Side-chain substitutions in a minibinder against a phosphotyrosine protein phosphatase

The starting design is a helical minibinder of 91 residues that lies against its target mainly through helices 3 and 4. The target is a phosphotyrosine protein phosphatase I domain-containing protein from Pseudomonadota, possibly a single domain of it. All structures and binding outcomes here are predictions, with no measurements behind them.

Target sequence: MNKNNRVLFLCTGNYYRSRYAEEVFNHRAGLEGLDWLSFSRAVAESLSPENVGPISRYALEALQAKGIAPAGAARHPVLCTFDDFAGAELVIALKDAEHRPMVERRFAGVAHRVQYWDVDDIEYLDPPTALARIDEQVGLLIGRLQMRAR

Starting design: MSEEARRRVREIMRRVAEIARLEGEERERRLRELVARLSPAAASIVEKLVRLAVRRRQVDDPEIKAIYADEIQAVREVLLFRIEKELEAAQ

Structure prediction before any mutation:
């Protein structure tokens, strides 16, 4: 019986950063023959009414530039639940300073499971830099998971 | 307790939105007045909220506006957490 090999990526709204991470992870894990998949969720109190589509155009354009056909292009953002934590072996939140308070407030019983990345503060509004940091962190994660599989 | 913190945050966010519509010295003056009665930590967060709100108003691209709205929501929750801790410490 196979172990549950799922990664849960968290960000505030599940519109941009965590959607990109999900698609890049799944593409690269597939290329490496790694028996892992990822999904993503929002940890904000509620979903943003200002989203202009199911996924950020910036995320779609970056994925297309990499030749990645996003499986989730039509999926709208989804709020995280306790069942999502139960369905994942690894849980990763993309920005410690922002996501830690949200996770601790809403998921106190399982908050200790969350690993935190430090993807740049978008206050400076540099989507290409933020997405490049996600690429780097996904690559490191995949390398660690490959070592575990050996 | 939590309700009091949420009430304070709602009022602060109302003031942030008003201040973000101002410009120049008037905006700076109103921001200083807003943060004068806050702790240094809360003041820093509110100053960031005003910067984000100003930048959001300045962009035309709806996708960039949505990204700023996400960040404003996140920083609002950081402010709420900070104010909750300060109210707890005052008891």
């Amino acid at each position: 019986m196979n172990k549950n090999n799922r990664v849960l990526f968290l960000c505030t709204g599940n519109y941009y950063r965590s959607r990109y991470a999900e698609e890049v992870f799944n593409h690269r894990a597939g290329l490496e023959g790694l028996d892992w998949l990822s999904f993503s969720r929002a940890v904000a109190e509620s979903l943003s009414p200002e989203n202009v589509g199911p996924i950020s155009r910036y995320a779609l354009e970056a994925l297309q530039a990499k030749g990645i056909a996003p499986a989730g292009a039509a999926r709208h953002p989804v709020l995280c639940t306790f069942d999502d934590f139960a369905g994942a072996e690894l849980v990763i939140a993309l920005k410690d300073a922002e996501h830690r308070p949200m996770v601790e407030r809403r998921f106190a019983g399982v908050a200790h499971r969350v690993q935190y990345w430090d993807v740049d503060d978008i206050e400076y509004l540099d989507p290409p830099t933020a997405l490049a940091r996600i690429d780097e962190q996904v690559g490191l994660l995949i390398g660690r998971l490959q070592m575990r599989a050996r | 307790m939590s309700e009091e913190a949420r009430r304070r945050v709602r009022e602060i966010m109302r003031r942030v939105a008003e201040i973000a519509r101002l410009e120049g010295e008037e905006r700076e003056r109103r921001l200083r007045e807003l943060v004068a009665r806050l702790s240094p930590a809360a003041a820093s967060i509110v100053e960031k909220l005003v910067r984000l709100a100003v930048r959001r108003r300045q962009v035309d691209d709806p996708e960039i506006k949505a990204i700023y709205a996400d960040e404003i929501q996140a920083v609002r929750e950081v402010l709420l957490f900070r104010i909750e801790k300060e109210l707890e410490a005052a008891q």

Along binder helix 4, E63, I64 and I67 gather around target Y58, A74 rests against target T12 and E98, and L80, F81 and E84 meet the target helix bearing P101 and R105. On helix 3, K48 and R51 pair with an acidic target loop that contains D121 and E123. Binder R6 reaches from helix 1 to target E45.

Round 1 combines E71→D and F81→W. Binder E71 touches target I122 and sits near the like charges of E98 and D121, while binder F81 rests on target P101. For this pair, the model expects binding to fall. The variant has no reliable placement on the target, so its contacts cannot show whether the shorter acid or the larger ring is responsible.

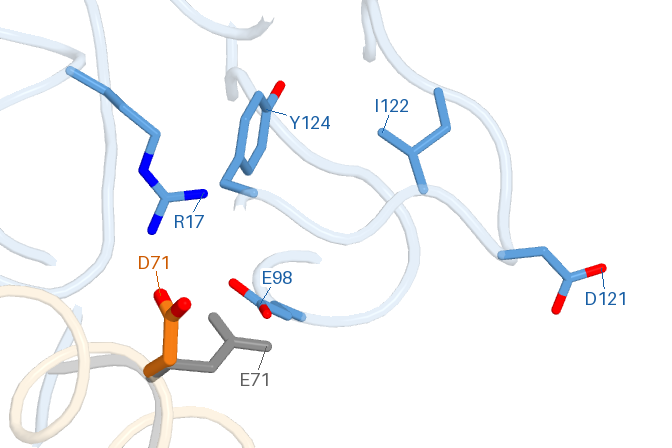
E71→D near target R17, E98, D121 and I122, with the old side chain in gray, the new one in orange and target residues in blue. These views use one predicted model apiece and draw its polar contacts as dashes; some don't hold up in repeat predictions, and the text doesn't count them.

Round 2 makes R51→Y in helix 3, replacing an arginine that forms a salt bridge with target E123. With the binder so modified, its predicted affinity holds about steady, and the substitution is not kept. The tyrosine only grazes target I122 and L125, and binder L52 and I67 lose their contacts with target E123 and I122, respectively. The bridge appears dispensable, perhaps because binder K48 also pairs with E123.

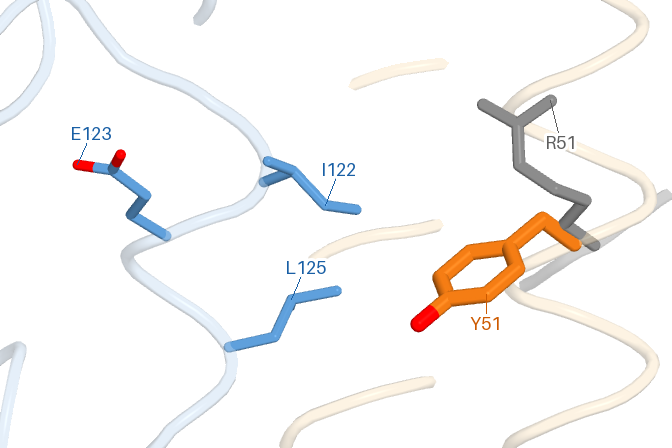
R51→Y beside target I122, E123 and L125.

Round 3 tests D61→Y in the loop before helix 4, where the aspartate forms a salt bridge with target R57 and a hydrogen bond with Y58. The mutant's predicted binding is diminished. Its position on the target is uncertain, but a plausible inference is that a bulky, neutral ring cannot replace a small acid beside the arginine.

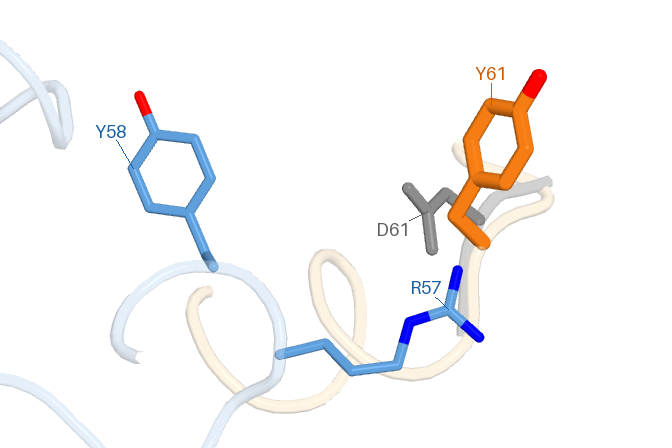
D61→Y beside target R57 and Y58.

Round 4 introduces K48→Y at a lysine that bridges to target D121 and E123. The result is a decline in modelled binding. No dependable arrangement of the complex emerges. The likely cost is the loss of a positive charge facing this acidic loop, although the bulk of the ring may also matter.

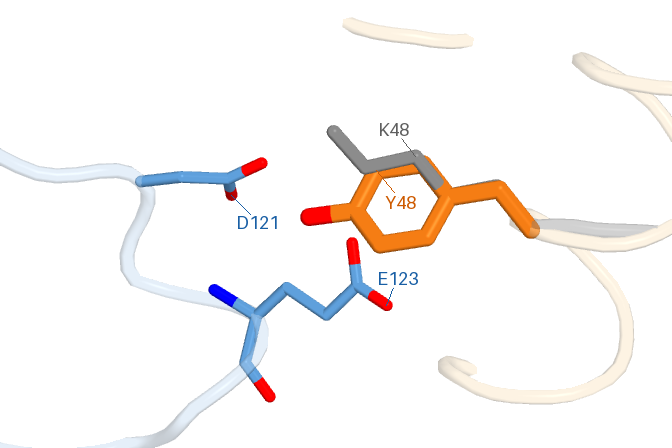
K48→Y near target D121 and E123, with the variant laid onto the earlier design's pose.

Round 5 joins K48→R, D61→Y and D70→K. Binder K48 and D61 make the salt bridges just described, and binder D70 lightly brushes target T12, G13, Y15 and S48. The predicted direction of binding is downward, and the new contacts cannot be assigned. Since D61→Y is unfavorable alone, it may account for the result, leaving the other two substitutions unresolved.

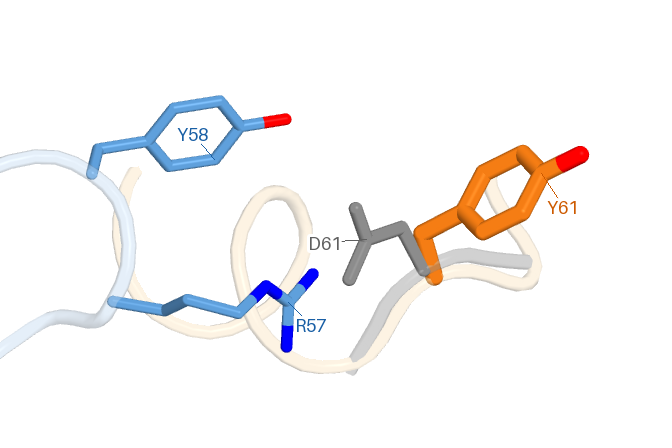
D61→Y near target R57 and Y58, with the variant laid onto the earlier design's pose.

Round 6 makes I67→L, Q73→K and A74→V along helix 4. The isoleucine nestles among target Y16, Y58 and I122, the glutamine hydrogen-bonds to the backbone of target S46, and the alanine meets target T12 and E98. Binding is expected to fall. The model cannot place this variant securely. Altered shapes on a closely fitted face could cause crowding, but no single substitution can be blamed.

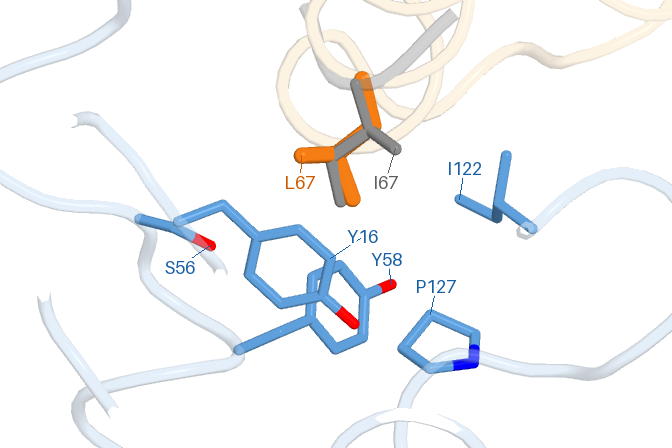
I67→L among target Y16, S56, Y58, I122 and P127.

Round 7 applies A69→G to an alanine that lies against target E50. Through this change, the binder's predicted affinity falls. There is no trustworthy pose to inspect, but removing the methyl group may both sacrifice a small contact and loosen this part of helix 4.

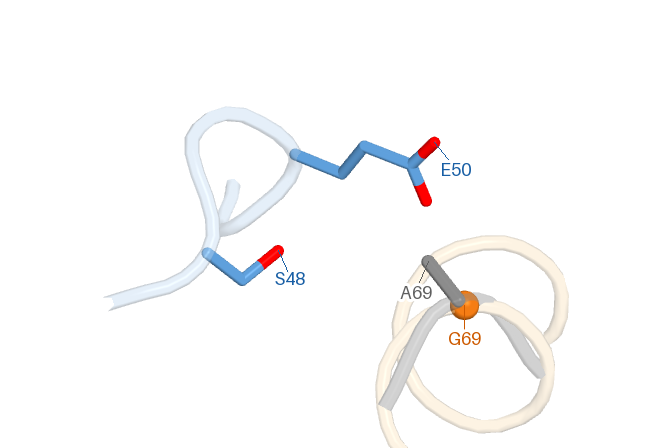
A69→G beside target S48 and E50.

Round 8 pairs E63→M with K65→H. Binder E63 hydrogen-bonds to target Y15, S56 and the backbone of R57, and also touches V52 and Y58, whereas binder K65 only skims target E50. Computed binding is diminished in this mutant, and its placement is unclear. Methionine cannot reproduce the glutamate's hydrogen bonds, which is a reasonable explanation, though the histidine's effect is not separated.

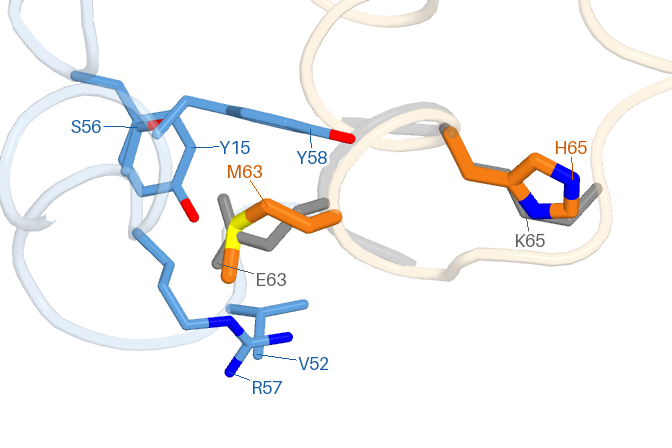
E63→M and K65→H, with target Y15, V52, S56, R57 and Y58.

Round 9 introduces D61→I and E84→R, replacing acids that pair with target R57 and R105, respectively. What follows is a decline in predicted binding, with no settled pose. Each substitution removes the partner of a target arginine, and E84→R may add repulsion, so either could contribute.

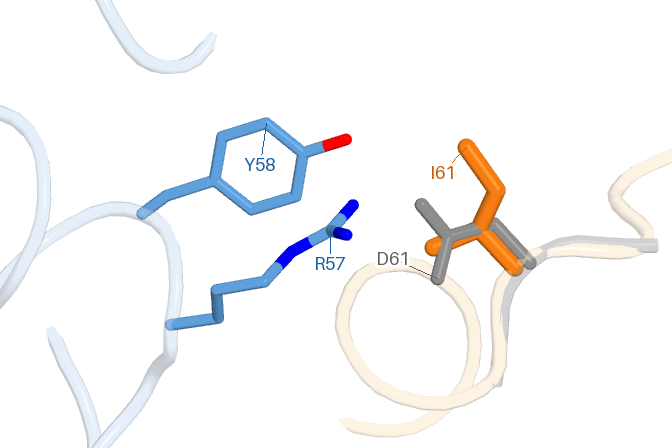
D61→I beside target R57 and Y58.

Round 10 combines R55→N, D61→Q and F81→W. Binder R55 hydrogen-bonds to the backbone of target E123, D61 engages target R57 and Y58, and F81 touches target P101. Modelled binding moves downward, and the geometry is too uncertain to interpret. Every variant lacking the aspartate at binder position 61 has fared worse, consistent with a role for its charge, but only the tyrosine is tested alone. The starting design remains the best design so far.

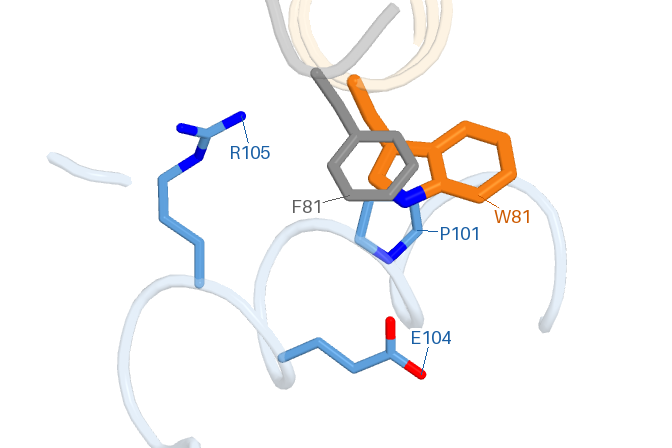
F81→W beside target P101, E104 and R105.

Round 11 makes R37→G in a binder loop and V75→G in helix 4. Neither original residue has a persistent contact with the target. For this pair, the model expects binding to rise greatly, and the variant becomes the best design so far. The glycines make no lasting contact either, but the interface shifts elsewhere. Binder I64 now touches target I122, binder R76 bridges to target E45, and binder E77 meets target A44, while binder L52 and I67 lose contact with target E123 and Y58, respectively. A change within the binder may let helix 4 seat differently, but the contacts do not clearly explain so large a gain, and neither glycine can be credited alone.

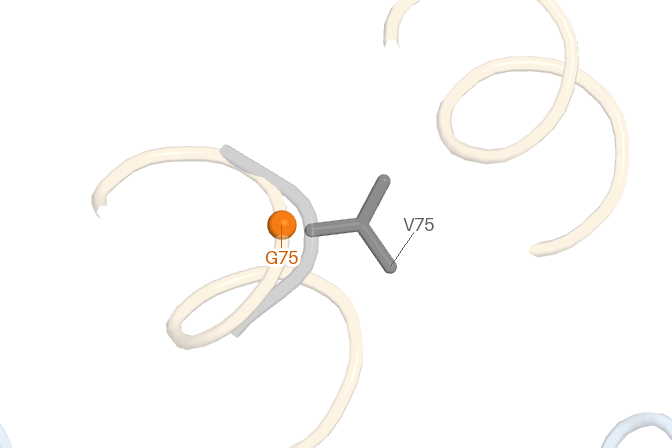
V75→G, with no target residue close enough to be drawn.

Round 12 tests E77→N on this new background. The glutamate touches target A44, E45 and M102 and hydrogen-bonds to the backbone of E45, while lying close to that residue's like charge. With this modification, predicted affinity holds roughly steady, and E77 is retained. The asparagine has no consistent target contact, and the binder adopts a different pose. Relief of repulsion might offset the lost contacts, although the altered pose makes that reading tentative.

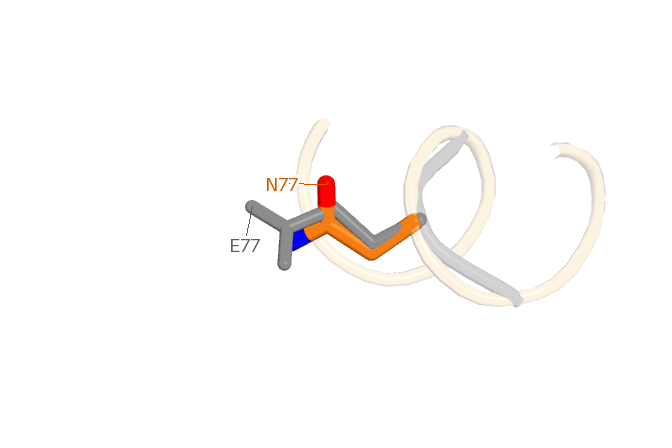
E77→N, with the old binder laid onto the new pose and no target residue close enough to be drawn.

Round 13 makes F81→Y at a ring that now lies against target P101, E104 and R105. Predicted binding is enhanced in the mutant, and the substitution is carried forward. Tyrosine preserves those contacts and adds a hydrogen bond to target E104, although the bridge from binder R76 to target E45 is lost. The hydroxyl probably helps by reaching a polar partner without changing the ring's shape. Tryptophan, tried here only alongside other substitutions, offers a different geometry.

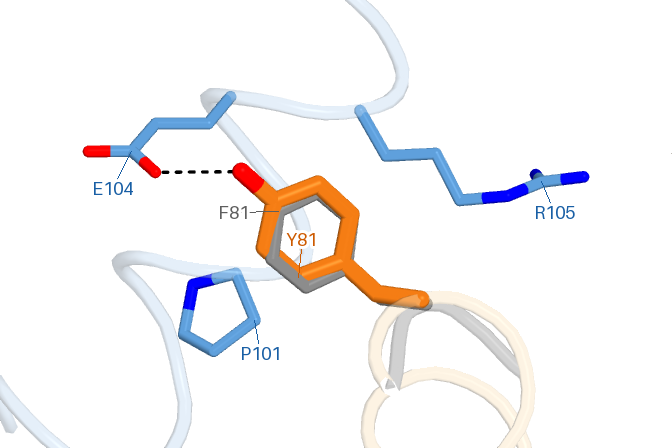
F81→Y beside target P101, E104 and R105.

Round 14 introduces R6→Y, I64→L and D70→E. Binder R6 bridges to target E45 but lies near the like charge of target R105. Binder I64 touches target Y58, I122 and P127, and D70 makes only glancing contact around target T12 and G13. Together the substitutions bring an improvement in predicted binding, and all three are kept.

Binder Y6 hydrogen-bonds to target E45 and R105, while L64 retains only the contact with target Y58. Binder E70 settles against target T12 and G13, hydrogen-bonds to the G13 backbone and forms a salt bridge with target R17, despite the nearby negative charge of E98. Binder E63 regains contacts with target Y15 and S56, as does I67 with target Y58. The longer reach of glutamate and the removal of repulsion at position 6 are both plausible causes, but neither is isolated.

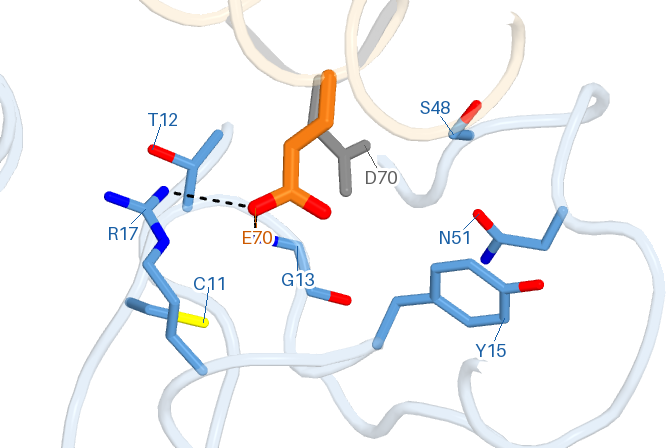
D70→E among target C11, T12, G13, Y15 and R17.

Round 15 combines R51→L, L64→F and E71→G. In the best design so far, R51 bridges to target E123, L64 touches target Y58, and E71 bridges to target R17 while lying near target E98 and D121. The predicted direction is steeply downward, and the variant is set aside. Binder L51 has no stable target contact, F64 still meets target Y58, and G71 scarcely reaches target L125. Binder Y6 loses target E45 and I67 loses target I122, while new contacts join binder L52 to target L125 and binder E77 to target R106. Because the bridge at position 51 seemed dispensable in round 2, suspicion falls on the loss of E71, though the leucine and phenylalanine may share responsibility.

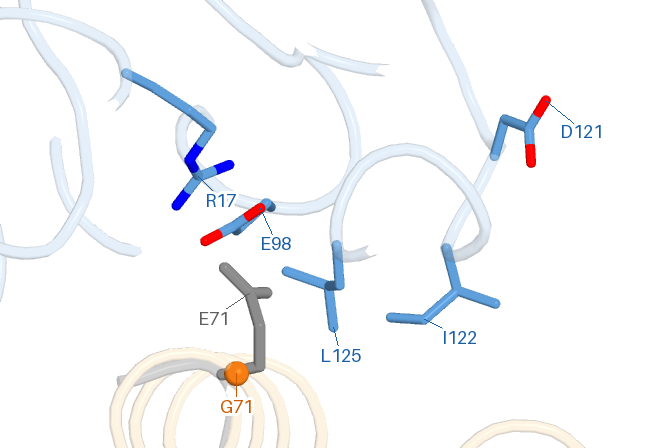
E71→G near target R17, E98, D121, I122 and L125.

The best design overall comes from round 14. It carries R6→Y, R37→G, I64→L, D70→E, V75→G and F81→Y, is predicted to bind far better than the starting design, and has a confidently modelled interface.

Final design: MSEEAYRRVREIMRRVAEIARLEGEERERRLRELVAGLSPAAASIVEKLVRLAVRRRQVDDPELKAIYAEEIQAGREVLLYRIEKELEAAQ

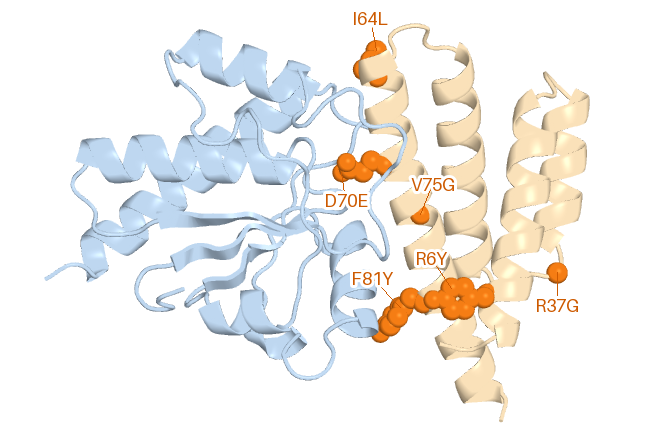
The whole final complex, with the target in pale blue, the binder in pale orange and the side chains that differ from the start as orange spheres.

For this target, the predictions favor a long binder helix that combines well-placed acids with compact nonpolar contacts. Glutamates at binder positions 70 and 71 pair with target R17, and the first also reaches the T12–G13 loop. Binder E63 supplies hydrogen bonds around target Y15 and S56, and E84 pairs with target R105. Aliphatic residues at binder positions 64 and 67 cover target Y58, with alanines at 69 and 74 fitting close to the target. Tyrosines at binder positions 81 and 6 combine packing with hydrogen bonds to target E104 and E45, respectively, although only position 81 has support from a single substitution. On helix 3, the predictions favor lysine at 48 facing target D121 and E123, while position 51 tolerates tyrosine.

The predictions disfavor tyrosine at binder positions 48 and 61, and combinations that remove the acids at 63, 70, 71 or 84. Glycine depends on location: it lowers predicted binding at contact position 69, whereas the pair at 37 and 75, neither in steady contact with the target, gives the largest predicted gain.